Scientist: How does a binder grip an exposed strand, with backbone groups to hydrogen-bond, when oily and charged side chains crowd around it? The target comes from a bacterial alpha-galactosidase/6-phospho-beta-glucosidase of glycosyl hydrolase family 4.

Its sequence is: MTKFSVVVAGGGSTFTPGIVLMLLVNQDRFPLRALKFYDNDGARQEVIAEACKVILKEKAPDIAFSYTTDPEVAFSDVDFVMAHIRVGKYPMRETG

The starting nanobody, numbered sequentially along its chain, is: QVQLQESGGGLVQAGGSLRLSCAASERTFNLVAVGWFRQGPGKEREFAAAILVSANRTYYADSVKGRFTISRDNDKNTVYLQMNSLKPDDTAVYYCAADKFLSVKDIGRVSQYDYWGQGTQVTVSS

Modelled complex:
């Protein structure tokens, strides 16, 4: 089964933990090999990303996880970009 | 579980070259970073070089820039450290390290790596 690499743009958003939990619930239909956060505000992102790292280590240890403030690093080898998701709206492929 | 095996260490004359290899038990694209750290006599383990797997972006300590090159081979699940223009100060045990969960800004920090090899000795004689 093909596994996907996803970047969450604006990873320092308070919505990001919800996005992570939604991705984990949907892994059977949308399996992940890698998850990255990108945000230009490194300090704000670090707080959110370190909390998400704990969740990912516990519930999905096979998904590679990283976060960065460098957009060239963030958008390398990425299948999908998730910028912002509201509950009950847009799958990633339709928000283009 | 990531298992790492270093090879390629040895004794070399100053000005010489060595190539270290680090074989990983998992495919390297499942890792965030692979790095080389070194510990000289009476010193703390310090950063030498690292590669971000997905971006193929490389990072080097100032003391090795221009002399060391890190690279990887996806097909063999192996990361290499080519060490040229070696100096006696490069004498150290060299450790391969890897991580699946990393802040990219901390790629050179020993404490951020969960998986370590057992080390390979490099000795550079005058």
């Amino acid at each position: 089964m093909t596994k996907f690499s996803v970047v969450v743009a604006g990873g320092g958003s308070t919505f990001t933990p919800g996005i992570v939990l939604m991705l984990l619930v949907n892994q059977d239909r949308f399996p992940l090999r890698a998850l990255k956060f990108y945000d230009n505000d490194g300090a704000r992102q670090e707080v959110i990303a370190e909390a998400c790292k704990v969740i990912l280590k516990e519930k999905a240890p096979d998904i590679a996880f990283s976060y960065t403030t460098d957009p060239e690093v963030a958008f390398s080898d990425v299948d999908f970009v998730m910028a912002h998701i509201r509950v009950g709206k847009y799958p990633m492929r339709e928000t283009g | 579980q990531v298992q790492l095996q270093e090879s390629g260490g040895g004794l070399v004359q100053a000005g010489g070259s060595l190539r270290l290899s680090c074989a990983a038990s998992e495919r390297t694209f499942n890792l965030v970073a692979v790095g080389w750290f070194r510990q000289g006599p009476g010193k703390e383990r310090e950063f030498a070089a690292a590669i971000l797997v997905s971006a193929n972006r490389t990072y080097y300590a100032d003391s090795v820039k221009g002399r060391f090159t890190i690279s990887r081979d996806n097909d063999k699940n192996t990361v290499y450290l080519q060490m040229n223009s070696l100096k006696p100060d490069d004498t150290a045990v060299y450790y391969c390290a890897a991580d699946k969960f990393l802040s990219v800004k901390d790629i050179g920090r020993v404490s951020q790596y969960d998986y370590w090899g057992q080390g390979t000795q490099v000795t550079v004689s005058s």

Colleague: Every structure here, and every gain, loss or tie, is computed rather than measured. Each mutant is compared with the reference, the best design so far.

Scientist: Explain what V104N, in CDR3, does to binding.

Colleague: It greatly impairs predicted binding. The binder's Val104 pairs its backbone with target Tyr67 and rests against target Thr68. Asparagine keeps only packing on Tyr67, and binder Leu102 also loses its backbone bond there, so valine may help align the strands.

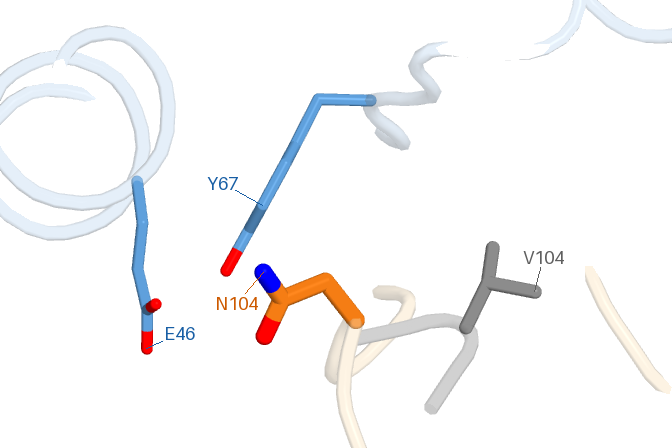
V104N near target Glu46 and Tyr67, with the old binder laid onto the new pose, old side chain gray, new orange and target residues blue. Dashes in these pictures mark polar contacts in a single prediction; the description keeps to bonds found in a majority of the models.

Scientist: Is K105M predicted to improve on the reference?

Colleague: No, it is a step backward. Lys105 in CDR3 grazes target Glu46, while methionine finds no lasting partner. Losing that charge attraction may outweigh a new contact between binder Val104 and target Val73.

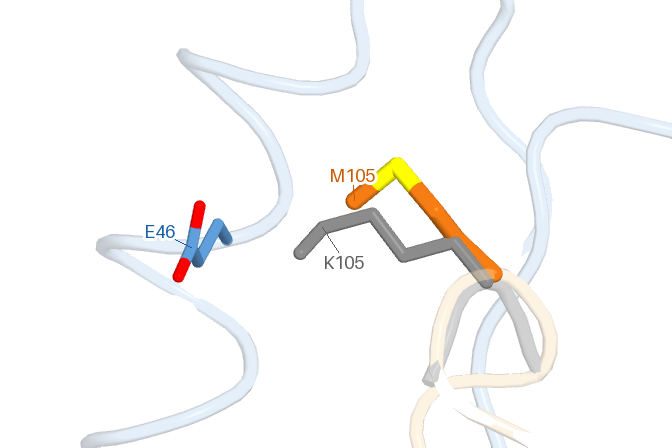
K105M beside target Glu46.

Scientist: Does binding survive S103A intact?

Colleague: Yes, and it is predicted to improve, so this mutant becomes the reference. Serine and alanine both lie against target Tyr67 from CDR3, and the contacts don't explain the gain.

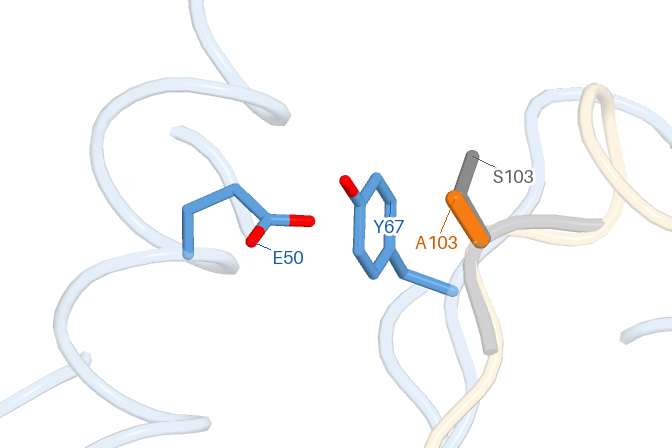
S103A with target Glu50 and Tyr67.

Scientist: So if I introduce F101K, does binding go down?

Colleague: Yes, predicted binding drops sharply. Phe101 in CDR3 nestles among target Lys53, Leu56, Lys57, Pro61 and Phe65. With lysine, the binder cannot be placed reliably, plausibly because it loses the ring and brings positive charge toward two lysines.

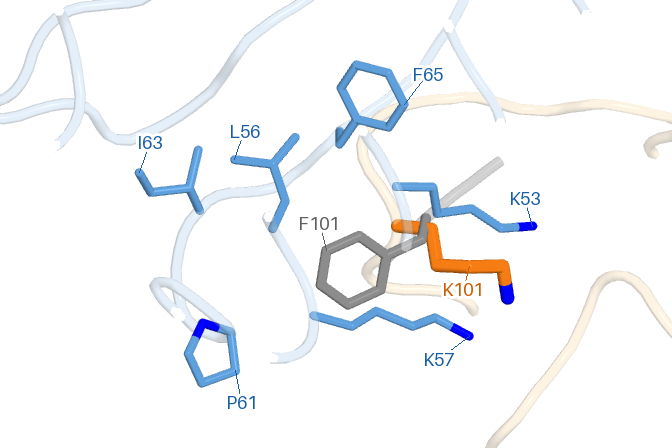
F101K laid onto the earlier pose, among target Lys53, Leu56, Lys57, Pro61 and Phe65.

Scientist: What do N30S, L52I and D99N do together?

Colleague: They enhance predicted binding, and all are carried forward. Ser30 in CDR1 still grazes target Ala64 but no longer Asp62. Ile52 in CDR2 touches target Val73 more lightly than leucine, and CDR3 position 99 has no stable contact either way.

Elsewhere, binder Ser54 gains a hydrogen bond to target Lys36, binder Arg57 takes over from Ala55 in packing against target Val73, and binder Asp114 loses its salt bridge to target Lys57. No single replacement can take the credit.

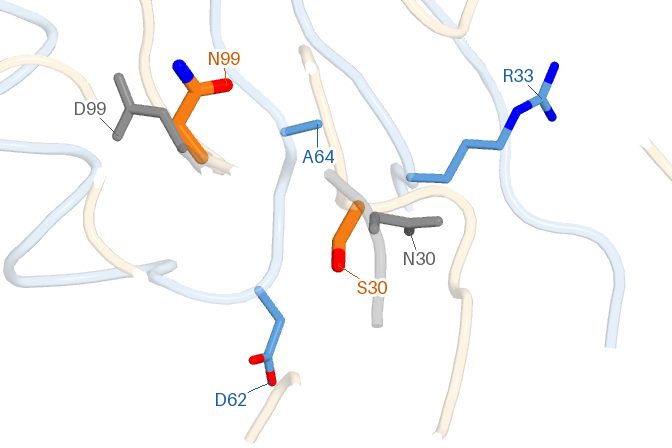
N30S and D99N with target Arg33, Asp62 and Ala64.

Scientist: Would R57D be an improvement?

Colleague: No, it is a large predicted step backward. Arg57 in CDR2 forms a salt bridge with target Asp70 and leans on Val73. Aspartate yields no dependable binding arrangement, probably because it sets one negative charge against another.

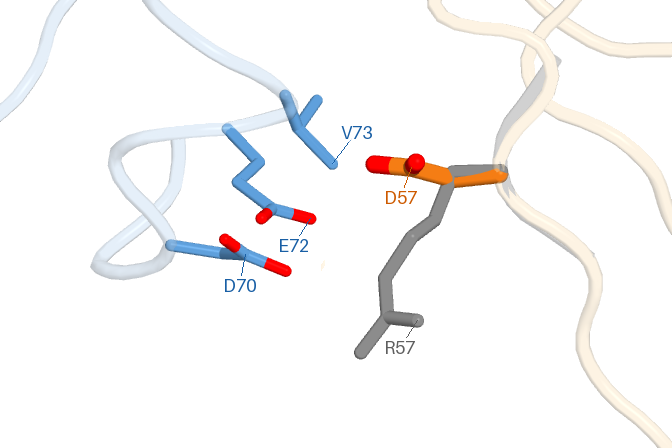
R57D laid onto the earlier pose, near target Asp70, Glu72 and Val73.

Scientist: Does binding survive F101Y?

Colleague: Yes, about intact in the prediction, and the reference keeps phenylalanine. Tyrosine still lies against target Lys53, Lys57 and Phe65, but trades packing on Leu56 and Pro61 for a hydrogen bond to the Pro61 backbone. The shared ring appears to be what matters.

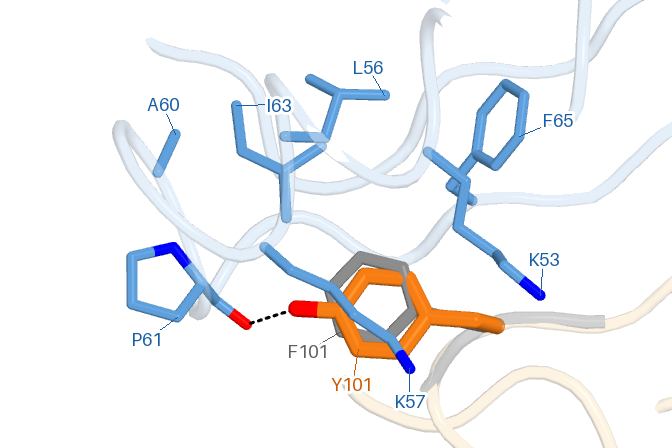
F101Y among target Lys53, Leu56, Lys57, Pro61 and Phe65.

Scientist: If I introduce V104W, does binding go down?

Colleague: Yes, computed binding falls steeply. Tryptophan keeps the backbone bond to target Tyr67 and the contact with Thr68, while exchanging packing on Tyr67 for Val73. Its bulk may fit poorly, though these contacts hardly explain so large a loss.

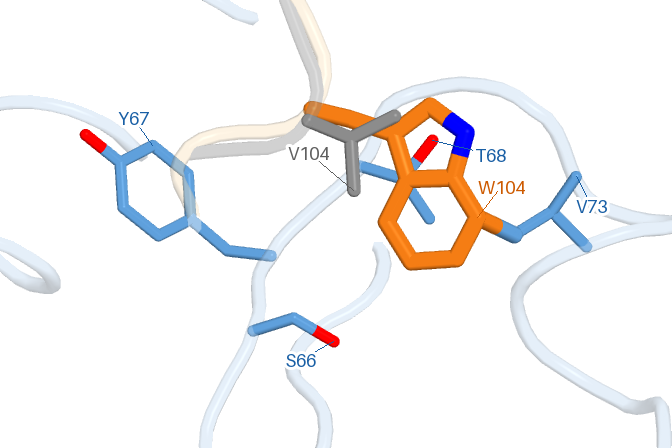
V104W with target Ser66, Tyr67, Thr68 and Val73.

Scientist: Explain what L102V does.

Colleague: It severely impairs modelled binding. Leu102 in CDR3 pairs its backbone with target Phe65 and Tyr67. The mutant docks differently, with valine bonding to the backbone of target Val81. Even a backbone pairing seems to depend on side-chain shape.

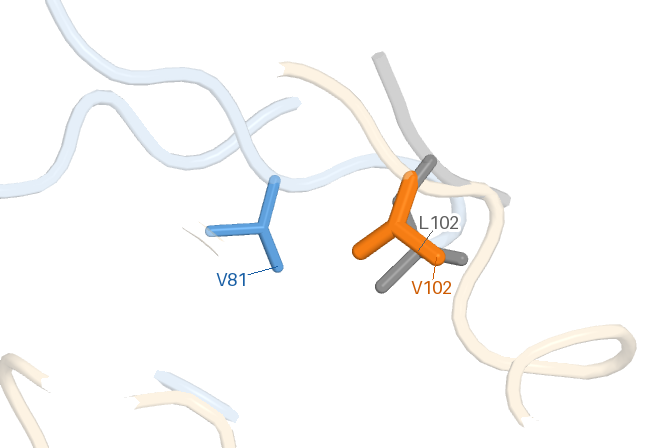
L102V near target Val81, with the old binder laid onto the new pose.

Scientist: Is V32K expected to beat the reference?

Colleague: No, it is predicted to be far worse. Val32 in CDR1 sits against target Ala64 and Ser66, and the lysine mutant has no convincing placement. A long, charged side chain probably suits this close contact badly.

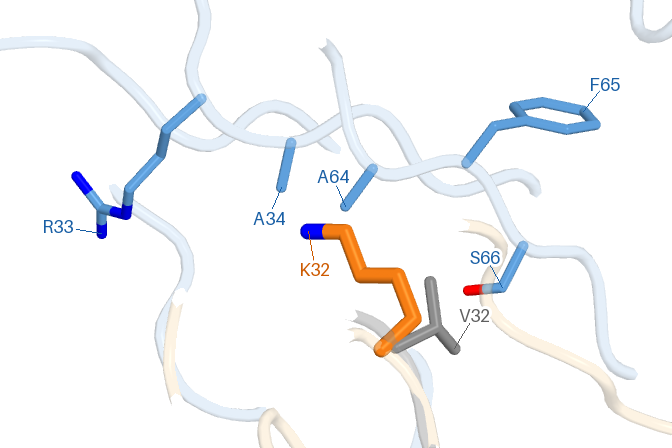
V32K laid onto the earlier pose, near target Ala64, Phe65 and Ser66.

Scientist: Does binding come through K100R intact?

Colleague: Yes, predicted binding is about equal, so Lys100 stays in CDR3. Arginine loses the salt bridge to target Asp62 but retains the backbone bond to Phe65, which suggests that the bridge is dispensable.

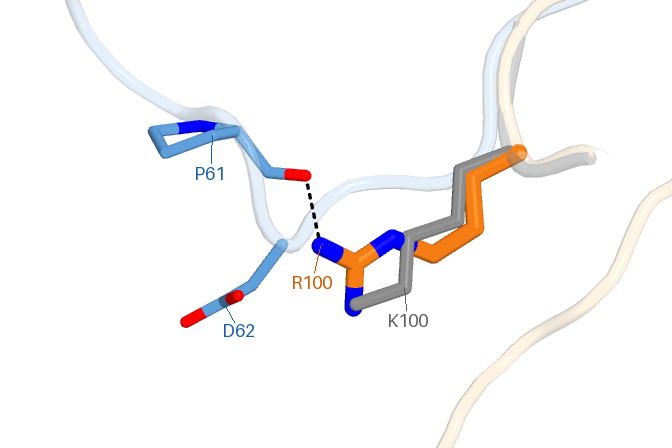
K100R beside target Pro61 and Asp62.

Scientist: And with A103Q, does binding go down?

Colleague: Yes, it is predicted to drop a long way. The binder's Ala103 rests on target Tyr67, whereas glutamine meets target Phe80 in a different binding arrangement. The original site may lack room for the longer side chain.

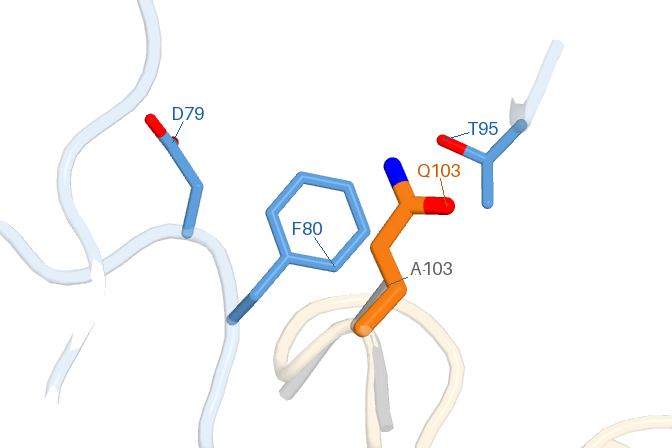
A103Q near target Asp79, Phe80 and Thr95, with the old binder laid onto the new pose.

Scientist: What does F101I do to binding?

Colleague: It badly impairs predicted binding. The binder shifts, and isoleucine leaves phenylalanine's site to merely brush target Val81 and Tyr90. Binder Val104 also loses its packing against target Tyr67. Hydrophobicity without a flat ring is apparently insufficient.

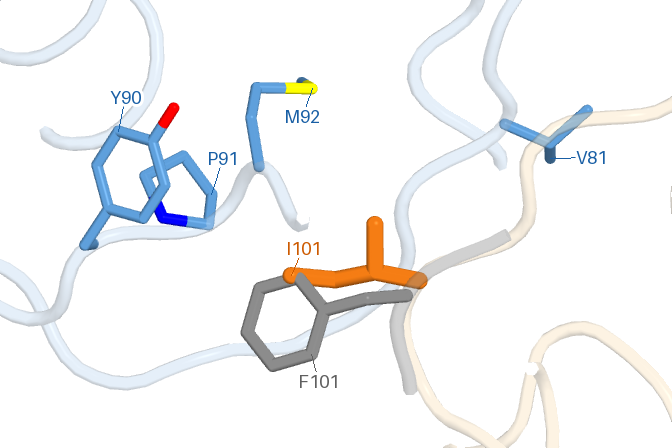
F101I near target Val81 and Tyr90, with the old binder laid onto the new pose.

Scientist: Is F29S an improvement on the reference?

Colleague: Yes, a predicted improvement, and it becomes the new reference. Neither residue at this CDR1 position touches the target consistently, so the contacts offer no explanation.

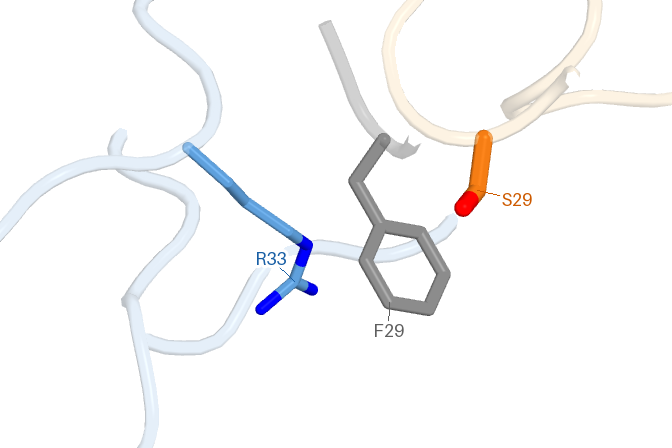
F29S with target Arg33.

Scientist: Does binding survive S30G, A55T and K105E together?

Colleague: No, predicted binding weakens greatly, and none is kept. Binder position 30 still grazes target Ala64. Thr55 in CDR2 settles against target Ser76, where alanine only brushes Glu72, Val73 and Ser76. Binder Lys105 by now forms a salt bridge with target Glu46, while glutamate instead hydrogen-bonds to target Thr68 and Thr69.

The binder shifts, losing its Val32 contact with target Ser66 and its Ser54 bond to target Lys36. Charge repulsion may contribute, but the replacements can't be separated.

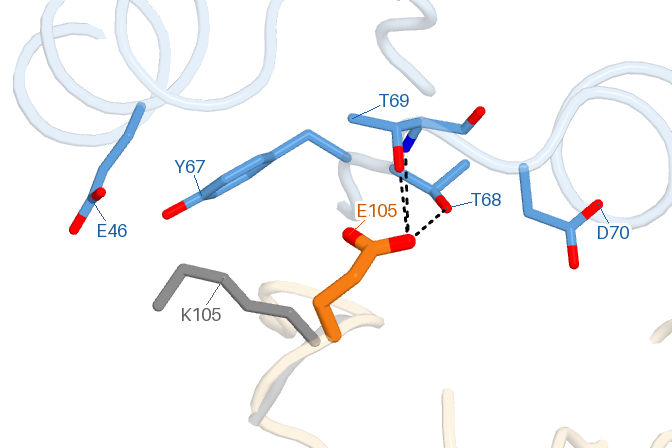
K105E with target Glu46, Thr68 and Thr69.

Scientist: So if I introduce A103S, does binding go down?

Colleague: No, predicted binding holds roughly steady, and alanine stays. Serine keeps the packing against target Tyr67 and adds a hydrogen bond to it. Alanine's earlier advantage may therefore depend on the surrounding sequence.

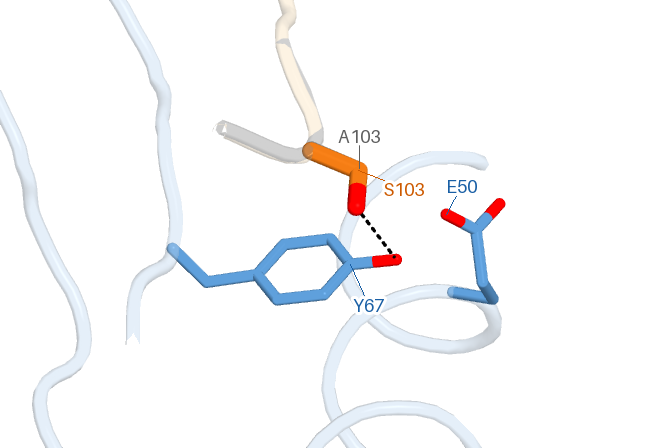
A103S with target Glu50 and Tyr67.

Scientist: Which design comes out best overall?

Colleague: The one carrying F29S, N30S, L52I, D99N and S103A. It is predicted to bind far better than the start, with a confidently modelled interface.

Its sequence is: QVQLQESGGGLVQAGGSLRLSCAASERTSSLVAVGWFRQGPGKEREFAAAIIVSANRTYYADSVKGRFTISRDNDKNTVYLQMNSLKPDDTAVYYCAANKFLAVKDIGRVSQYDYWGQGTQVTVSS

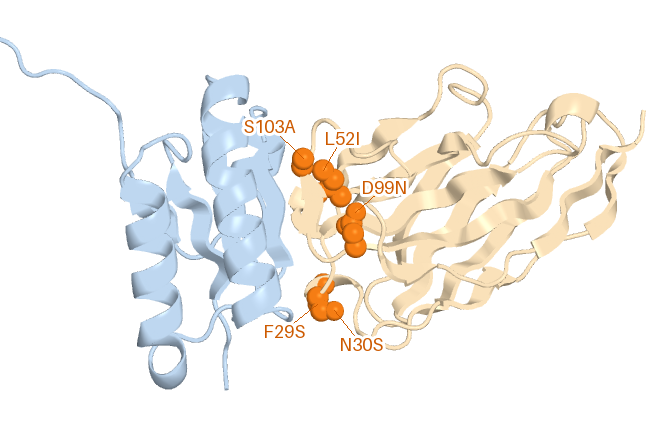
The whole final complex, with target pale blue, binder pale orange and side chains that differ from the start as orange spheres.

Scientist: What does this target want from a binder?

Colleague: The predictions favor a CDR3 whose Lys100, Leu102 and Val104 pair their backbones with target Phe65 and Tyr67. Along that stretch they prefer lysine or arginine at 100, phenylalanine or tyrosine at 101, leucine at 102, small alanine or serine at 103, and compact valine at 104.

Around it, they favor binder Val32 against the target strand, Ile52 against target Val73 and Ser54 bonded to target Lys36. Positive charges meet the acids, with binder Arg57 facing target Asp70 and Glu72, and binder Lys105 facing target Glu46. Away from the contacts, serine beats phenylalanine at binder position 29.

They disfavor losing the binder's ring at 101, valine at 102, glutamine at 103, asparagine or tryptophan at 104, lysine at 32, and giving up the positive charge at 57 or 105.